# Nanobody variants against an ABC transporter ATP-binding protein

The target is an ABC transporter ATP-binding protein.

Target sequence: MLAIEDLHLRRGAGADAYEVELPALRLRAGEVVAVVGDSGCGKSTLLEGVGLLLTPQRLGSYRLGDCASVGQWALRGDDRALAGLRARQLGFVLQSGGLLPYLSAFENLVLPRRLAGLALRDAHLDYAIEALNLGGLLHKMPAALSIGERQRVACVRAMAHGPQLLLADEPTSALDPDNARRLFGLFLELARRREMACLVVSHDRALVREFGLPELAARLGPRKSVFTLAGAAP

Starting nanobody, numbered sequentially along the chain: QVQLVESGGGLVQPGGSLRLSCAASGFTLSDDFTTWVRQAPGKGPEWIAVIDFDGKTKRTDSTKGRFTISRDNAKNTLYLQMTSLKPEDTALYYCAKIDIGYLFKLYRGPGTQVTVSS

Backbone model:
Amino acid sequence: MLAIEDLHLRRGAGADAYEVELPALRLRAGEVVAVVGDSGCGKSTLLEGVGLLLTPQRLGSYRLGDCASVGQWALRGDDRALAGLRARQLGFVLQSGGLLPYLSAFENLVLPRRLAGLALRDAHLDYAIEALNLGGLLHKMPAALSIGERQRVACVRAMAHGPQLLLADEPTSALDPDNARRLFGLFLELARRREMACLVVSHDRALVREFGLPELAARLGPRKSVFTLAGAAP
Amino acid sequence: QVQLVESGGGLVQPGGSLRLSCAASGFTLSDDFTTWVRQAPGKGPEWIAVIDFDGKTKRTDSTKGRFTISRDNAKNTLYLQMTSLKPEDTALYYCAKIDIGYLFKLYRGPGTQVTVSS
Repeated sequence: MLAIEDLHLRRGAGADAYEVELPALRLRAGEVVAVVGDSGCGKSTLLEGVGLLLTPQRLGSYRLGDCASVGQWALRGDDRALAGLRARQLGFVLQSGGLLPYLSAFENLVLPRRLAGLALRDAHLDYAIEALNLGGLLHKMPAALSIGERQRVACVRAMAHGPQLLLADEPTSALDPDNARRLFGLFLELARRREMACLVVSHDRALVREFGLPELAARLGPRKSVFTLAGAAP
Repeated sequence: QVQLVESGGGLVQPGGSLRLSCAASGFTLSDDFTTWVRQAPGKGPEWIAVIDFDGKTKRTDSTKGRFTISRDNAKNTLYLQMTSLKPEDTALYYCAKIDIGYLFKLYRGPGTQVTVSS
């Protein structure tokens, strides 16, 4: 379970600063929410803040699972504690895939497990490898993979270490519509199967609606974006 | 702040040797993956060698075993030992790291020029 209250993020300084606010966000295990909004509205800044990659200007609370100390670490800039938490409990999917070119597909996808001190394989990882049809690709270097194949590896990598929270930044934007739909569906199904909470940045509103995802939408102000669940009533 | 600063390049005759250094600050080399990359004029970047946080190394086949990556953890410094240098090794050489815990952010240094010419 992810619970955030009163997160304020700032990019830049002085009169040119841009602010991103998240008054509240709650994700239960297996719950998926889409972050939507126009280009430049701070979606990536929000993802960085939720991902503990950007020190907040203000934060009421941040809880992930049973860990209530996260907010204190974030406000103090406790890099060691935050790095440990990210390595064990957060998974990231980048728009570009972000595969390391000197590692095979298998070496890429098990890397989060190495960083967390886990055995390289377990039954959950093997299931994800089969579900995304990666078995014949494991020995290949990223240069020998298609864009779609690289994104499939990146998606499995993000969940390989069993995180509580997945953060995905435009995970299917480089794919054609049919492949984007297929990967998006499989990614979400795998995340739900393992009860991972997921926050997905996407500009593809048709895809978001097709999967019935609640939308966290930006409301724009002067040099500011405030992200709230659209159409939601407390 | 992560910083990488290369040194040790220069003009060398074919068959010669050089050792490149990369001074790292703002992070600990033994906690990360770090690489040497080269870029020849008019060509794209080419990774040369990588050392991981366990100290295991890989190197590209294109250099045919002539270049060796290593590190000195006490000095937080990465090295590339280059031997039997050839004119085709002429390039800008830089060290780089990817921060896997920070959305795979790439850090690189400005590079050091290696020119192999008779």

All structures and rankings come from computed predictions of each variant's interface, not from measurements.

## Round 1: Phe33→Met/Gly101→Ile

The binder mutations Phe33→Met/Gly101→Ile leave the ranking about unchanged, so the starting design remains the baseline. In CDR1, Met33 keeps target Tyr102 but loses target Leu103 and Leu111. In CDR3, Ile101 trades a backbone hydrogen bond to target Arg86 for packing against Arg86, Ala87 and Phe92. The pose shifts, and gains may offset losses.

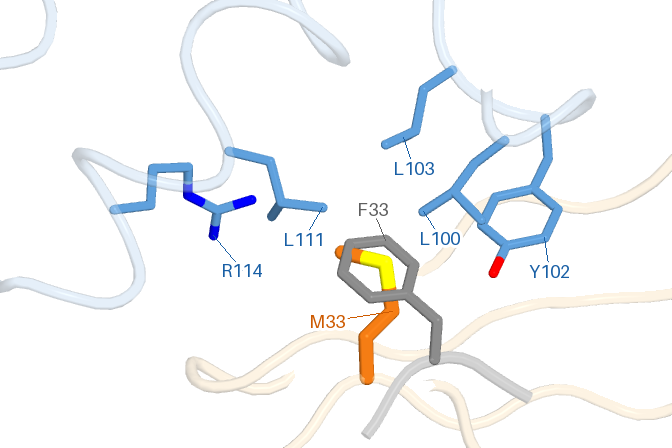
Phe33→Met, with the old side chain gray, the new one orange and target residues, including Tyr102, Leu103 and Leu111, blue. Here and below, any dashes link polar atoms that lie close in one sampled model; a bond that most other predictions lack is treated as absent in the text.

## Round 2: Leu103→Ile

Leu103→Ile in CDR3 ranks about level with the baseline and is not kept. Both isomers contact target Leu53, Phe92 and Leu94, suggesting that this hydrophobic patch tolerates a change in branching.

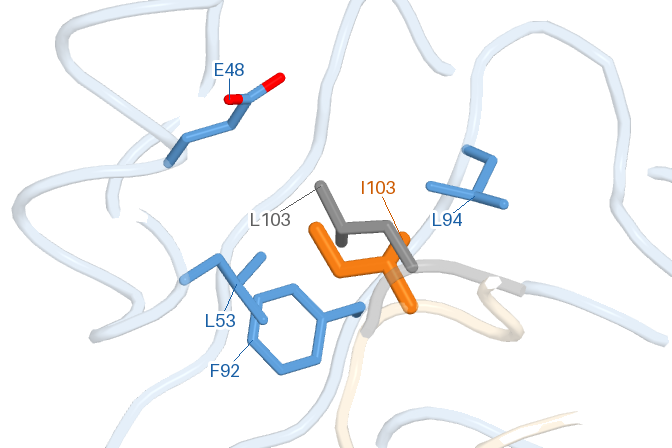
Leu103→Ile beside target Leu53, Phe92 and Leu94.

## Round 3: Phe104→Tyr

With Phe104→Tyr in CDR3, the design ranks better and becomes the baseline. The ring still rests against target Leu94 and Arg157, and it gains a hydrogen bond to Arg157. The added hydroxyl probably helps by giving the arginine a polar partner without sacrificing packing.

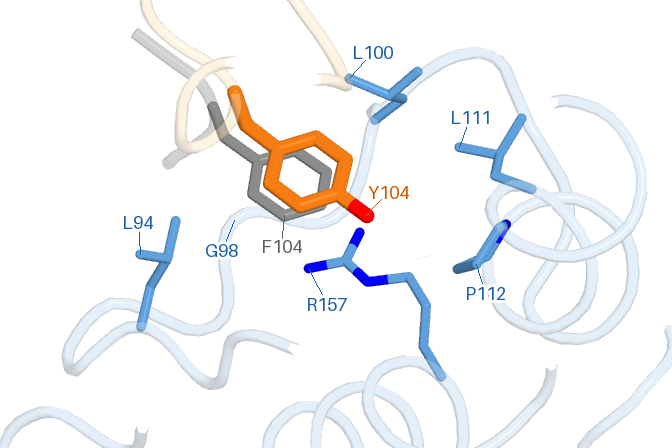
Phe104→Tyr with target Leu94 and Arg157.

## Round 4: Tyr102→Met

Tyr102→Met in CDR3 makes little difference to the ranking, and tyrosine stays. Methionine preserves the packing against target Leu53 and Arg86 but drops the baseline's hydrogen bond to the Leu53 backbone, so that bond appears dispensable.

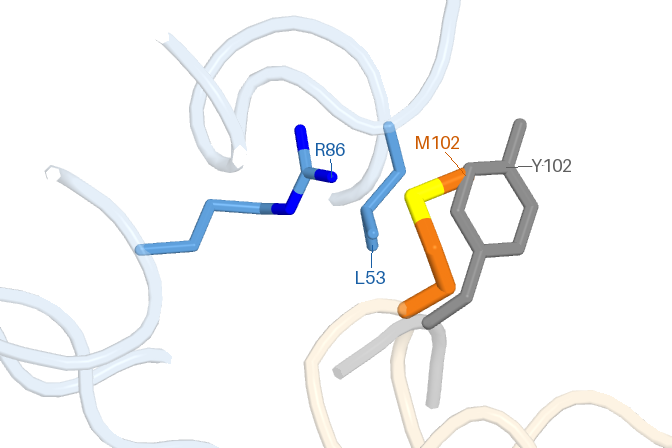
Tyr102→Met near target Leu53 and Arg86.

## Round 5: Thr35→Val/Tyr104→Phe

The pair Thr35→Val/Tyr104→Phe ranks worse than the baseline. In CDR1, Val35 only grazes target Tyr102, against which threonine packs. Phe104 retains target Leu94 but loses Arg157. Undoing round 3 could account for the decline, so the valine's own effect is unresolved.

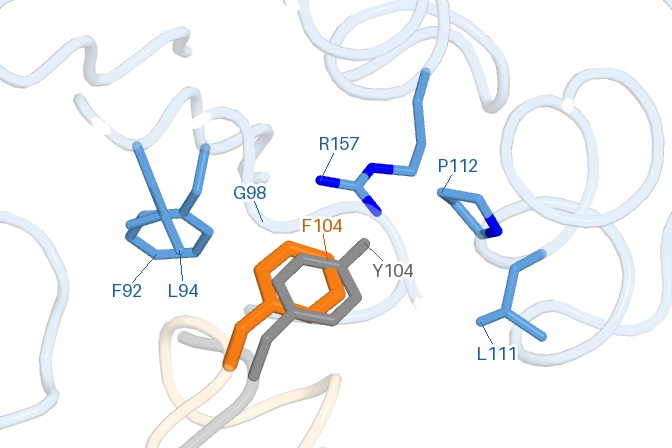
Tyr104→Phe with target Phe92, Leu94 and Arg157.

## Round 6: Lys58→Ile

Lys58→Ile in CDR2 ranks far worse. The baseline lysine forms a hydrogen bond to the backbone of target Tyr102 and a salt bridge with target Glu107. An isoleucine side chain can make neither, a likely cause of the drop, although the variant's pose is too uncertain to assign contacts.

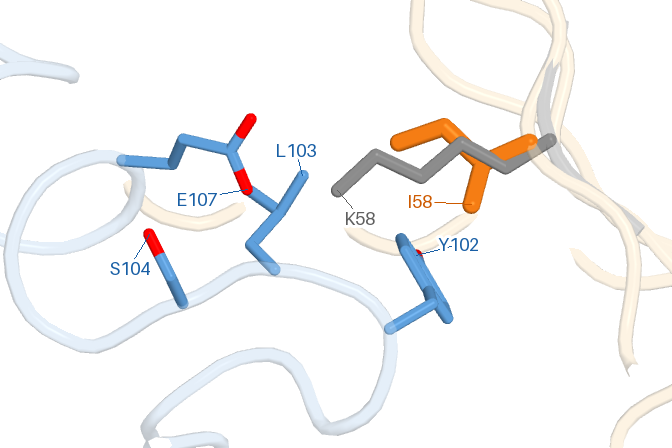
Lys58→Ile, with the variant laid onto the earlier pose, near target Tyr102 and Glu107.

## Round 7: Tyr104→Met

The Tyr104→Met variant ranks worse. Methionine leaves target Arg157 and lies against target Leu53, Phe92 and Leu94 in a shifted pose. Binder Gly101 and Tyr102 also lose their hydrogen bonds to target Arg86 and Leu53, respectively, which suggests that Tyr104 helps position CDR3.

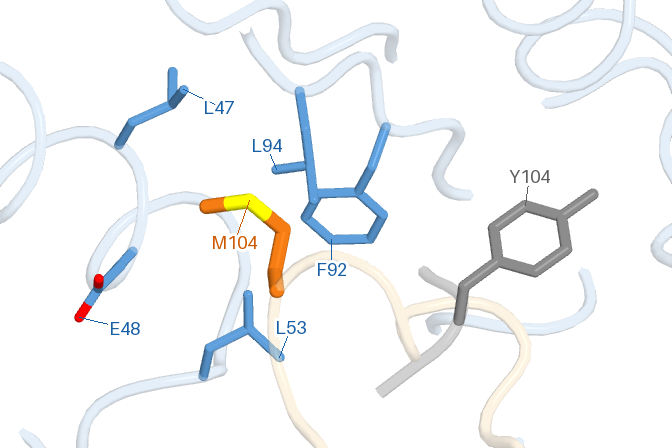
Tyr104→Met, with the old binder laid onto the new pose, beside target Leu53, Phe92 and Leu94.

## Round 8: Tyr102→Phe/Tyr104→Val

Together, Tyr102→Phe/Tyr104→Val rank worse. The pose moves, and Phe102 loses the hydrogen bond to target Leu53 while adding contacts with target Gly51, Phe92 and Leu167. Val104 reaches only target Leu94, and binder Gly101 loses its bond to target Arg86. The missing Tyr104 is a plausible cause, though this round does not separate the mutations.

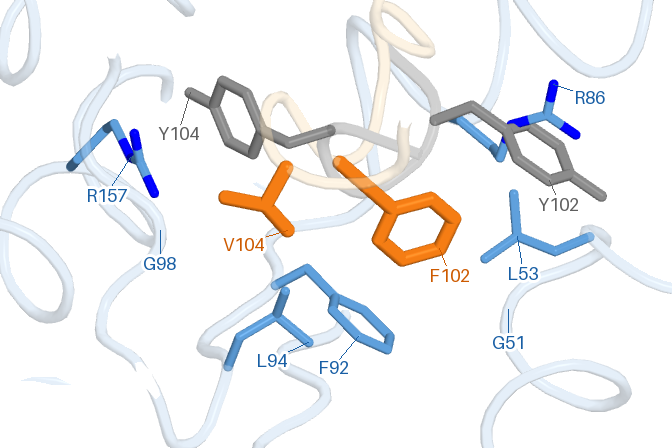
Tyr102→Phe/Tyr104→Val, with the old binder laid onto the new pose, among target Leu53, Arg86, Phe92, Leu94 and Arg157.

## Round 9: Tyr104→Glu

Tyr104→Glu ranks worse, leaving the round 3 baseline in place. Glutamate could in principle pair with target Arg157, but it contacts target Leu94 and Gly98 instead. The shifted pose gains a salt bridge from binder Asp99 to target Arg86 but loses the hydrogen bonds of binder Gly101 and Tyr102. Complementary charge seems a poor substitute for the tyrosine ring and hydroxyl.

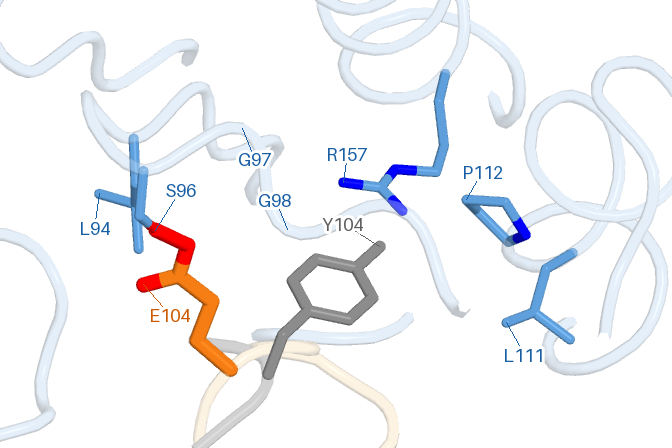
Tyr104→Glu with target Leu94, Gly98 and Arg157.

## Round 10: Phe53→Tyr/Tyr102→Ile

With Phe53→Tyr/Tyr102→Ile, the design ranks far worse. In CDR2, Tyr53 keeps its packing against target Arg114 and adds a hydrogen bond to it. Ile102 gains target Phe92 but loses the bond to the target Leu53 backbone, which binder Lys105 takes up. Target Arg86 exchanges its bond to binder Gly101 for a salt bridge with binder Asp99. These contacts do not explain so large a drop, and neither mutation is tested alone.

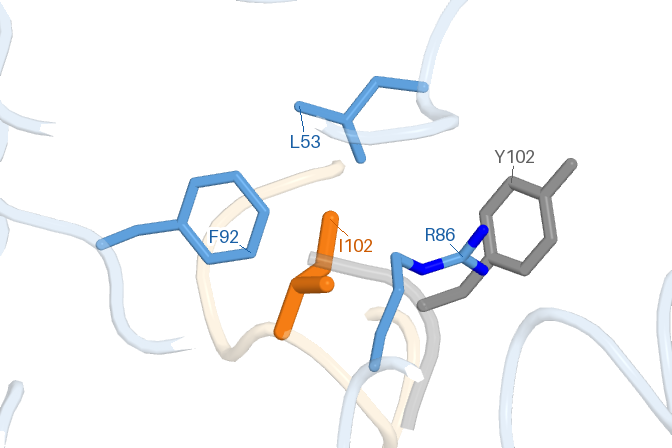
Tyr102→Ile, with the old binder laid onto the new pose, near target Leu53, Arg86 and Phe92.

## Round 11: Tyr102→Phe

Alone, Tyr102→Phe ranks about the same as the baseline and is not carried forward. Like methionine, phenylalanine contacts target Leu53 and Arg86 without the hydrogen bond. This tolerance points to Val104 as the likelier liability in round 8.

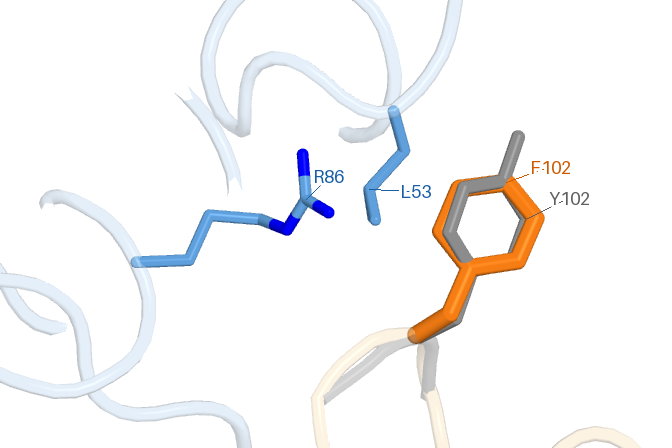
Tyr102→Phe beside target Leu53 and Arg86.

## Round 12: Ile100→Leu/Gly101→Arg

Ile100→Leu/Gly101→Arg in CDR3 ranks better, and both mutations enter the baseline. Binder Leu100 keeps isoleucine's contacts with the helical target residues Leu111 and Leu115. Arg101 preserves the backbone hydrogen bond to target Arg86 and adds packing against target Ala83 and Leu115. Its long side chain may cover surface that glycine cannot reach, but the leucine could also contribute.

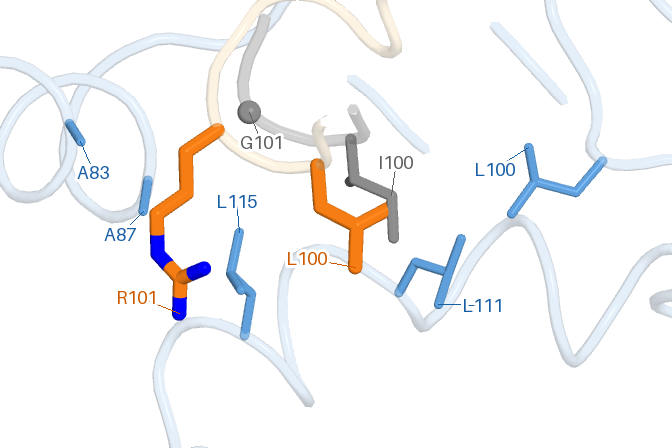
Ile100→Leu/Gly101→Arg with target Ala83, Leu111 and Leu115.

## Round 13: Leu103→Ala

Leu103→Ala yields a better-ranked design and a new baseline. Alanine still touches target Leu53 and Phe92 but no longer reaches Leu94. The contacts alone do not explain the gain; a smaller side chain may let the loop settle more comfortably.

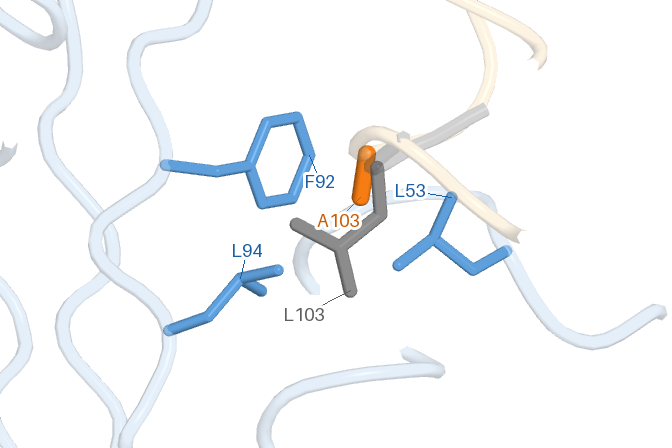
Leu103→Ala near target Leu53, Phe92 and Leu94.

## Round 14: Lys58→Glu/Ile98→Met

The Lys58→Glu/Ile98→Met variant ranks worse and is set aside. Glu58 has no stable target contact, forfeiting the bonds to target Tyr102 and Glu107. In CDR3, Met98 keeps target Leu100 and adds target Gly98. Given round 6, the charge reversal near Glu107 is the more probable cause, although it is not isolated.

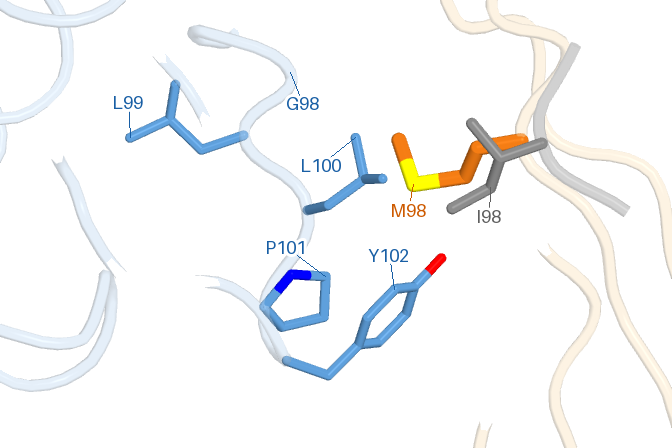
Ile98→Met beside target Gly98 and Leu100.

## Round 15: Leu100→Phe

Leu100→Phe in CDR3 ranks far worse. Phenylalanine contacts the same target residues, Leu111 and Leu115, and binder Arg101 even gains target Ala87, so lost contacts are no explanation. The bulky, rigid ring may fit this helical surface less well than leucine or isoleucine.

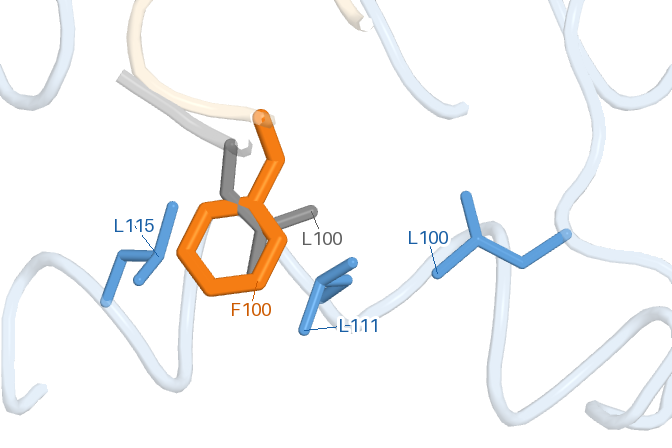
Leu100→Phe with target Leu100, Leu111 and Leu115.

## Round 16: Lys58→Arg/Tyr102→Arg/Leu106→Glu

Lys58→Arg/Tyr102→Arg/Leu106→Glu ranks better, and all three mutations are kept. Arg58 maintains lysine's bonds to target Tyr102 and Glu107. Arg102 retains the packing and hydrogen bond with target Leu53 and adds a salt bridge to target Asp79, though it sits near the like charge of target Arg86. CDR3 position 106 makes no lasting contact before or after. The new salt bridge may outweigh the repulsion, but no single mutation can be credited.

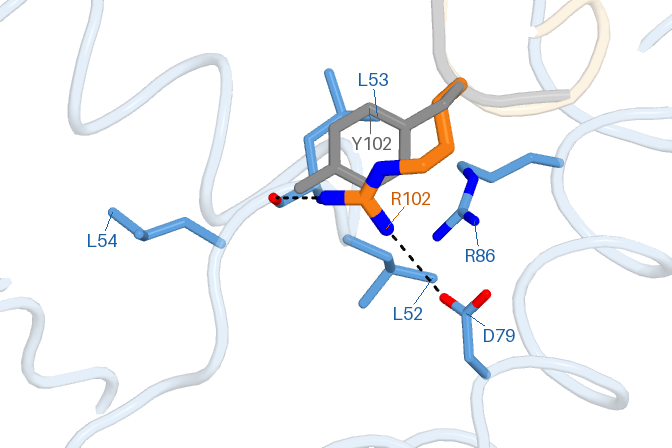
Tyr102→Arg among target Leu53, Asp79 and Arg86.

## Final design

The round 16 variant is the best overall and ranks far better than the start. It carries Lys58→Arg/Ile100→Leu/Gly101→Arg/Tyr102→Arg/Leu103→Ala/Phe104→Tyr/Leu106→Glu.

Final sequence: QVQLVESGGGLVQPGGSLRLSCAASGFTLSDDFTTWVRQAPGKGPEWIAVIDFDGKTRRTDSTKGRFTISRDNAKNTLYLQMTSLKPEDTALYYCAKIDLRRAYKEYRGPGTQVTVSS

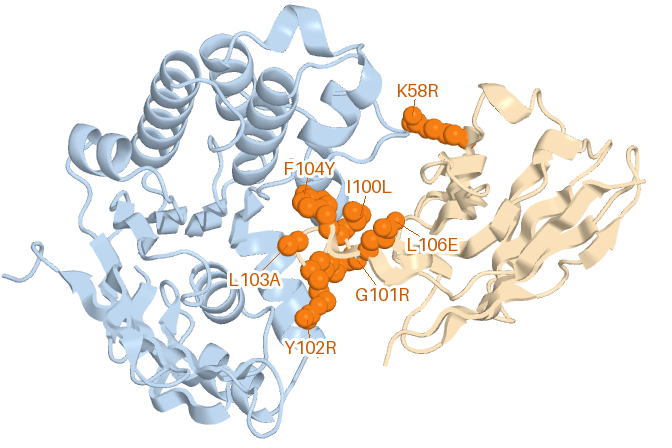
The final complex, with the target pale blue, the binder pale orange and side chains that differ from the start as orange spheres.

## What the target wants from a binder

Outside CDR3, the predicted interface rests on binder Phe33, Thr35, Trp47 and Val50 around target Tyr102, and on binder Asp52, Phe53 and Asp54 at target Arg114. None of these is varied alone. At binder position 58, the predictions favor lysine or arginine, which reach both target Glu107 and the target Tyr102 backbone.

In CDR3, they favor an aliphatic residue at 100 against target Leu111 and Leu115, alanine over leucine at 103, and tyrosine at 104 to engage target Leu94 and Arg157. Arginines at 101 and 102 appear in better-ranked combinations, adding packing and a salt bridge to target Asp79, respectively. Position 102 also tolerates tyrosine, phenylalanine or methionine.

The predictions disfavor removing the positive charge at 58, placing phenylalanine at 100, replacing Tyr104, and combining Tyr53 with Ile102 in the binder. Extra hydrophobic contact alone does not reliably improve predicted binding.